The target was an HTH hxlR-type domain-containing protein from Cuniculiplasma. Its site spanned helices, strands and loops, mixing charged side chains with nonpolar ones.

Target sequence: MMMNTVNKNQEICPIVETIKVIGGKWELTIIRYLSDRPMRFNELLRNAHGISSRTLSRILKILMEKGLVKRELISLQPVVVLYSLTESGSEIRPVIDALRKWGEKYITSGENTIY

The binder was an antibody Fv, starting from: VH: QVQLQQSGAELVKPGASVKLSCKASGYSFTFYFMYWVKQRPGQGLEWIGEINPSNGVTNFNEKFKSKATLTVDKSSSTAYMQLSSLTSEDSAVYYCTRPPYSGYWGQGTLVTVSA VL: DIQMTQSPASLSVSVGETVTITCRASENIRGYLAWYQQKQGKSPQLLVYAASKLADGVPSRFSGSGSGTQYSLKINSLQSEDFGSYYCQHYLTGQPTFGGGTKLEIK

Co-folded model of the target and the binder:
Amino acid sequence: MMMNTVNKNQEICPIVETIKVIGGKWELTIIRYLSDRPMRFNELLRNAHGISSRTLSRILKILMEKGLVKRELISLQPVVVLYSLTESGSEIRPVIDALRKWGEKYITSGENTIY
Amino acid sequence: QVQLQQSGAELVKPGASVKLSCKASGYSFTFYFMYWVKQRPGQGLEWIGEINPSNGVTNFNEKFKSKATLTVDKSSSTAYMQLSSLTSEDSAVYYCTRPPYSGYWGQGTLVTVSA
Amino acid sequence: DIQMTQSPASLSVSVGETVTITCRASENIRGYLAWYQQKQGKSPQLLVYAASKLADGVPSRFSGSGSGTQYSLKINSLQSEDFGSYYCQHYLTGQPTFGGGTKLEIK
């Protein structure tokens, strides 16, 4: 009798894979701002206090590659480019709301933290 | 039980200033933008501007940029709008509201500018 | 700025009728449109967002539709509590604007 070793078993945890995409310092903050309306790059830069333009550009690229954010040219005179959530990106909102509620209760109780 | 409680009616003279307040409760004040909206008697709604309570960043309708000043006090969860150099055109009900997806509005503050 | 043109300005209708209110944007707003109801003496309340999604607690007799520059709010089988004013608003950009409003009155 032989052991079945044809394939290595690999467990994929959806939470771990999600954290690899949105678990950095800024990713959920950017998604949160976009969940209300589309924004230009400079709107995101102004509102995400302390983020660099290089970091914001990298995060938007990754979120677009993962299908969570889309970039649209909506005007040529003047040139206006907007970032917005895709359908799948917008489905993250309940997760953000749950994190907010939990964090308010257990992490930032009584503080006015800026993100 | 999100609530936006606005300050009481104001009767003011032309050329004066007035400061309106909007006290938020039942949610994380700094997590959401705050809009201000004007409604003249018998007329429609005009967007005045917005403030991000987390960092004080504002954005205005150009029409109101020299008329309105938006501020917040994080410790009291209160947003403020100051209207300057009042004229009869400023007689209106003024609302605070969270962005459209949340759908919460204050009860409105009537400002009457009368000689 | 994107201008919102709303029609009709007023309607006089009876309970049980079906009503359609329209809103035209001066530029493509890509479905970033909300509808509000304002009853006399009260604050506006959100009915529809994203052109067609009903806000929580809004009766299914309300429906929104449209794309590009043309949008509609439909109210099937009007109830007595539906009379008041209705406003559209785009939120595609950081400069939202409202339509001029539609006053819905009892005939």

Binder residues carry H: or L: for the heavy or light chain, numbered sequentially along each; target residues have no prefix. Every structure and binding outcome here was computed, and none was measured.

## Variant 1

H:Tyr32 to Asp and L:Tyr91 to Arg replaced tyrosines that grazed Arg93, Asp97 and Arg100, and Asp36, Arg37 and Pro38, respectively. The modelled interaction held level, and the start remained the running best. H:Asp32 formed a salt bridge with Arg93, and L:Arg91 with Asp36. Shedding water from these charges may have offset the gain.

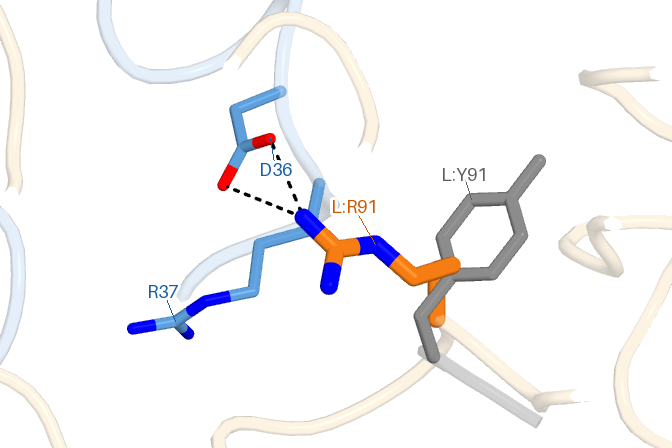
L:Tyr91 to Arg near Asp36 and Arg37, with the old side chain gray, the new one orange and target residues blue. Dashes in these pictures mark polar contacts in a single prediction; the text counts only contacts that most of the models share.

## Variant 2

H:Ser54, brushing Tyr33, went to Ile, and L:Leu92, resting on Leu82, to Phe. The modelled interaction got far weaker. L:Phe92 reached Pro38, Ile74 and Leu82, displacing no salt bridge, although L:Arg30 left Ile74. H:Ile54 made only glancing contacts. These changes did not explain the drop.

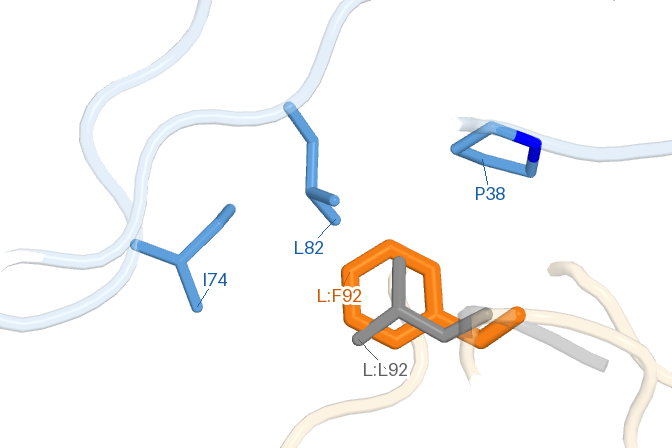
L:Leu92 to Phe with Pro38, Ile74 and Leu82.

## Variant 3

The edits were H:Phe33 to Lys, H:Asn52 to His, H:Pro99 to Gln and L:Gly94 to Val. The first two residues met Tyr33 and Asn47, by packing and hydrogen bonds respectively; the proline had no steady contact, and the glycine skimmed Arg37 and Glu43. A far weaker modelled interaction resulted, with no reliable pose. Disturbing both partners of Tyr33 and Asn47 was a plausible cause.

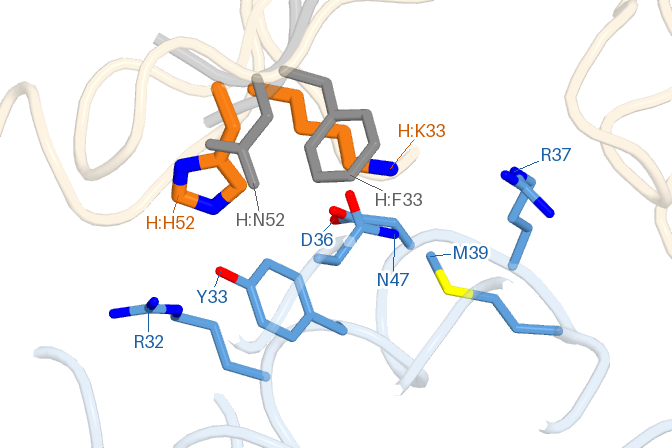
H:Phe33 to Lys and H:Asn52 to His around Tyr33, Met39 and Asn47.

## Variant 4

H:Ser54 to Pro was paired with H:Asn55 to Leu, whose asparagine had hydrogen-bonded to the Asn47 backbone. The modelled interaction was essentially unchanged. H:Pro54 found no partner, H:Leu55 leaned on His49, and the H:Thr58 backbone bonded to Arg46, perhaps compensating for the lost bond.

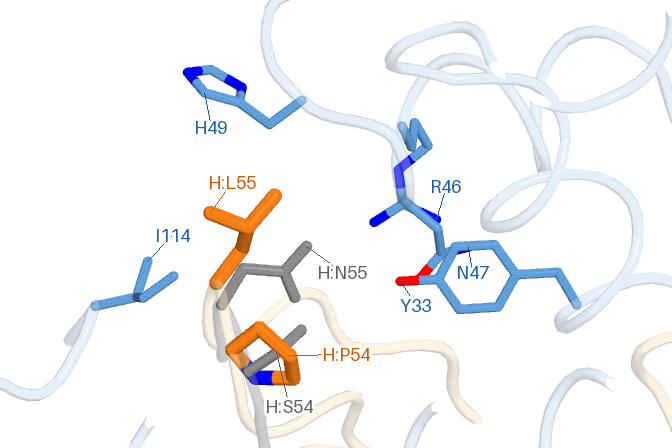
H:Asn55 to Leu and H:Ser54 to Pro near Tyr33, Asn47 and His49.

## Variant 5

L:Gly94 to Trp put a large ring at a CDR-L3 position that had skimmed Arg37 and Glu43. This weakened the modelled interaction, despite new hydrogen bonds elsewhere. The ring settled against Glu43, whose carboxylate was probably a poor partner for it.

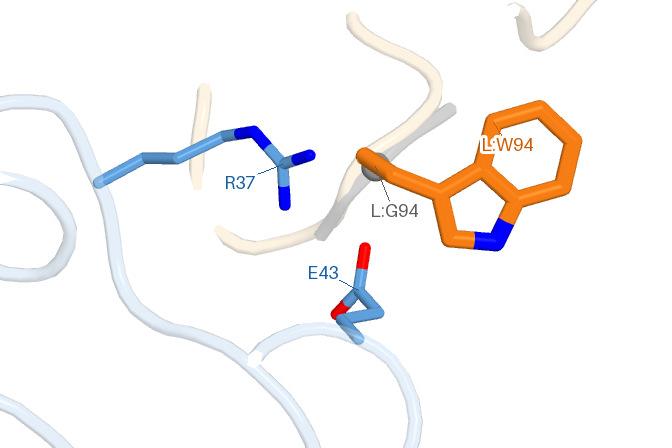
L:Gly94 to Trp beside Arg37 and Glu43.

## Variant 6

This variant combined H:Phe31 to Leu, H:Phe33 to Gln, H:Val57 to Thr and L:Tyr91 to Trp. H:Phe31 had lain against Arg32, Ile96 and Arg100, H:Phe33 against Tyr33 and Asn47, and H:Val57 against Arg46; L:Tyr91 touched only lightly. The modelled interaction weakened sharply. H:Thr57 added a bond to the Arg46 backbone and L:Trp91 stayed peripheral, while H:Leu31 lost Ile96 and H:Gln33 only grazed Asp36 and Asn47. Removing both CDR-H1 rings probably cost important packing.

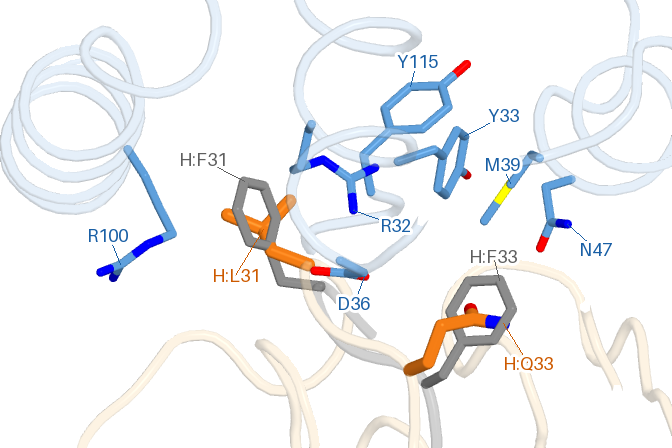
H:Phe31 to Leu and H:Phe33 to Gln near Arg32, Tyr33, Asn47 and Arg100.

## Variant 7

H:Phe33 to Tyr added a hydroxyl to the ring on Tyr33 and Asn47, and L:Tyr32 to Pro removed the ring on Pro38. The modelled interaction became much weaker, and no dependable pose emerged. The hydroxyl may have lacked room, or proline may have distorted CDR-L1.

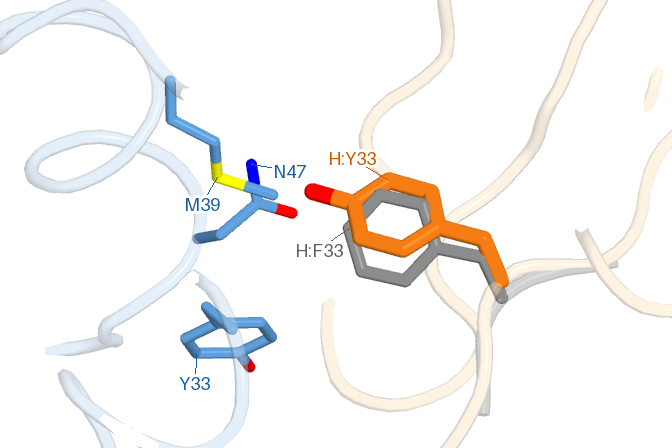
H:Phe33 to Tyr, laid onto the earlier design's pose, with Tyr33, Met39 and Asn47.

## Variant 8

H:Phe31 to Tyr, H:Asn59 to Ile, L:Leu92 to Trp and L:Gly94 to Trp came together. The phenylalanine had covered Arg32, Ile96 and Arg100 and the leucine Leu82, while the asparagine brushed Arg46 and the glycine Arg37 and Glu43. The modelled interaction got stronger, making this the running best.

H:Tyr31 kept both arginines, and H:Ile59 touched only lightly. L:Trp92 spread over Pro38, Glu72 and Leu82. L:Trp94 lay on Arg40, Val80 and Leu82, rather than on Glu43 as in variant 5. That greasier seat probably suited it, though no edit could be credited alone.

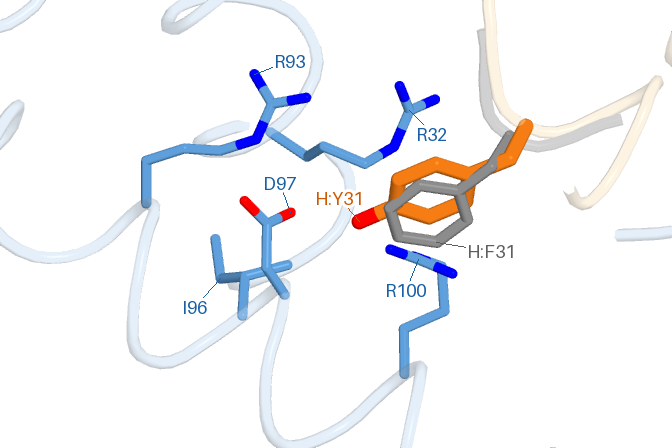
H:Phe31 to Tyr among Arg32, Ile96, Asp97 and Arg100.

## Variant 9

H:Tyr31 to Phe, L:Trp92 to Leu and L:Trp94 to Gly reverted the residues on Arg32, Arg100 and the patch around Leu82, while H:Pro100 to Met altered a contact with Asp36. The result was a weaker modelled interaction. H:Met100 kept Asp36, but H:Phe31 lost Arg100, L:Leu92 covered just Ile74 and Leu82, and L:Gly94 left the patch. Reduced aromatic coverage was the likely cost.

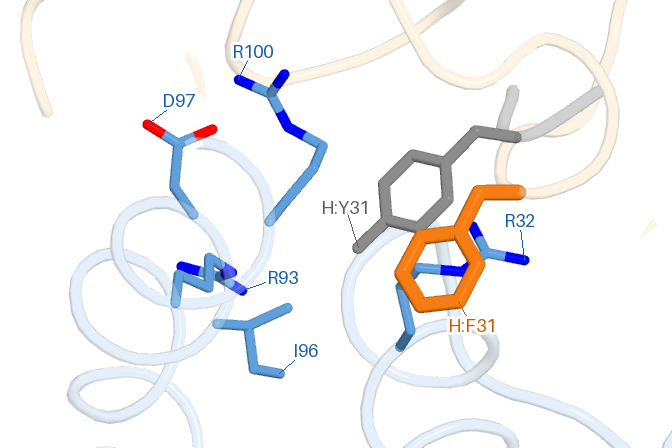
H:Tyr31 to Phe among Arg32, Ile96, Asp97 and Arg100.

## Variant 10

The edits were H:Thr30 to Ile, H:Tyr35 to Trp, H:Asn52 to Leu and H:Ser54 to Tyr. H:Thr30 had touched Ile114 and bonded to the Tyr115 backbone, and H:Asn52 to Tyr33 and Asn47; H:Tyr35 grazed Arg37, and H:Ser54 Tyr33. The modelled interaction was far weaker. H:Ile30 and H:Trp35 had no steady contacts, H:Tyr54 met His49, and H:Leu52 retained its neighbours without bonding to them. The lost hydrogen bonds probably mattered.

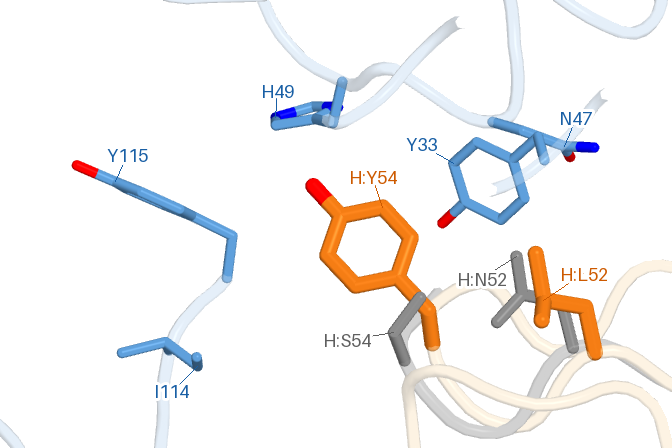
H:Asn52 to Leu and H:Ser54 to Tyr near Tyr33, Asn47 and His49.

## Variant 11

H:Thr30 to Val, H:Tyr31 to Glu and H:Asn52 to Lys changed the partners of Ile114 and Tyr115, Arg32 and Arg100, and Tyr33 and Asn47, respectively. L:Arg30 to Lys altered the salt bridge partner of Glu72. The modelled interaction fell away steeply, leaving no trustworthy pose. Losing a ring and several hydrogen bonds at once may have been too much.

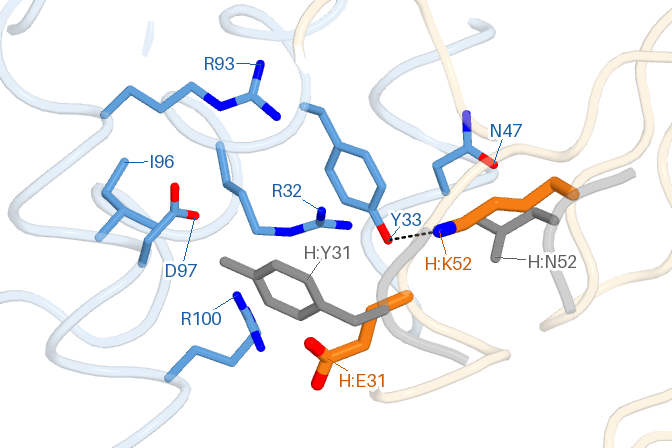
H:Tyr31 to Glu and H:Asn52 to Lys near Arg32, Tyr33, Asn47 and Arg100.

## Variant 12

L:Gly31 to Asn changed a CDR-L1 residue with no steady target contact. The modelled interaction stayed much the same. The asparagine also found no partner, and variant 8 remained the running best.

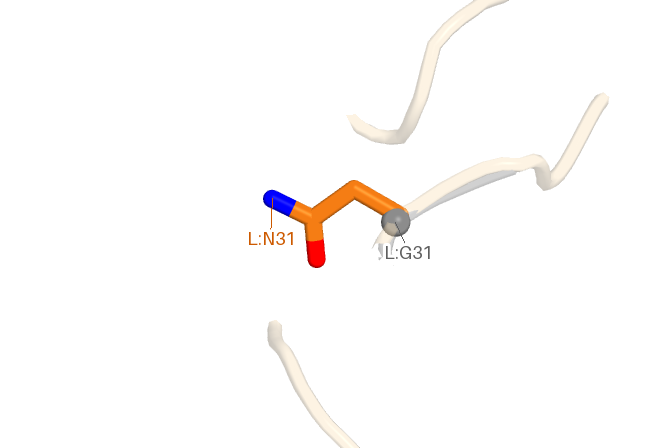
L:Gly31 to Asn, with no target residue close enough to draw.

## Variant 13

L:Pro96 to Leu replaced a CDR-L3 residue lacking steady contact. It strengthened the modelled interaction and joined the running best. The leucine only brushed Arg37, but new hydrogen bonds linked H:Tyr31 to Asp97, H:Asn55 to the Asn47 backbone and the H:Thr58 backbone to Arg46. The effect was probably indirect, through a reseating of the loops.

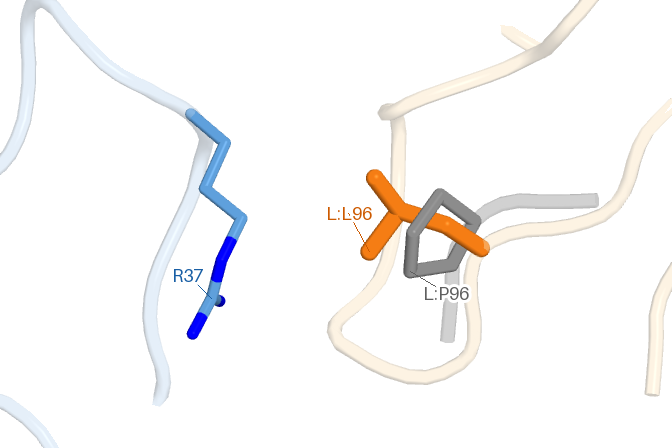
L:Pro96 to Leu beside Arg37.

## Variant 14

H:Gly103 to Ser altered a CDR-H3 position that stood clear of the target. No real change in the modelled interaction followed, and the edit was not kept. The serine also stayed clear, while H:Thr58 lost its bond to Arg46.

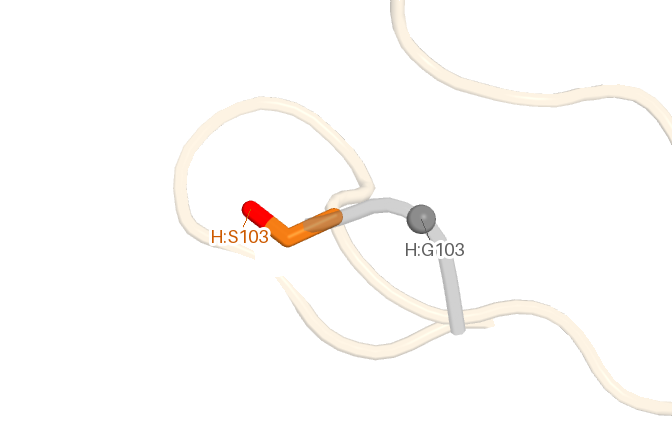
H:Gly103 to Ser, with no target residue close enough to draw.

## Variant 15

H:Tyr32 to Ser removed a ring grazing Arg93 and Arg100, alongside H:Gly103 to Ser at the noncontacting position. The modelled interaction grew stronger, and both edits entered the running best. Neither serine held a steady contact, but H:Ser28 packed on Tyr115, H:Ser54 bonded to its backbone, and H:Pro99 took over Asp36 from H:Pro100. Since H:Ser103 alone had been neutral, the smaller residue at H:32 probably let the loops settle, possibly with its help.

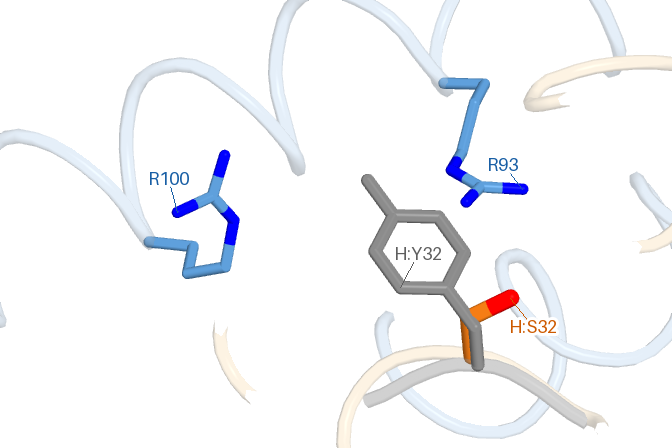
H:Tyr32 to Ser near Arg93 and Arg100.

## The design and its target

Variant 15 was the overall best, with a far stronger modelled interaction than the start. It carried H:Tyr31, H:Ser32, H:Ile59, H:Ser103, L:Trp92, L:Trp94 and L:Leu96.

Final sequence: VH: QVQLQQSGAELVKPGASVKLSCKASGYSFTYSFMYWVKQRPGQGLEWIGEINPSNGVTIFNEKFKSKATLTVDKSSSTAYMQLSSLTSEDSAVYYCTRPPYSSYWGQGTLVTVSA VL: DIQMTQSPASLSVSVGETVTITCRASENIRGYLAWYQQKQGKSPQLLVYAASKLADGVPSRFSGSGSGTQYSLKINSLQSEDFGSYYCQHYWTWQLTFGGGTKLEIK

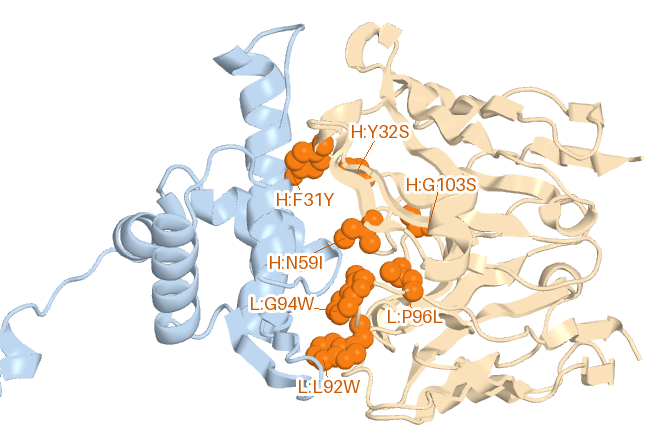
The final complex, target pale blue and binder pale orange, with side chains differing from the start as orange spheres.

The predictions favored aromatic cover in two places: H:Tyr31 against Arg32 and Arg100, with a hydrogen bond to Asp97, and tryptophans at L:92 and L:94 around Leu82. Between them, H:Phe33 and H:Asn52 supplied a ring and an amide for Tyr33 and Asn47. Small polar residues at H:28, H:30 and H:54 met the target's C-terminal stretch, and H:Glu50 and L:Arg30 provided opposite charges for Arg37 and Glu72. Serine at H:32 and leucine at L:96 seemed to help indirectly.

The predictions argued against replacing H:Phe33 or H:Asn52, or putting a large side chain at H:54, although these were only tested alongside other edits. They also disfavored a lone L:Trp94 resting on Glu43, and gave no reward for the pair of extra salt bridges to Asp36 and Arg93.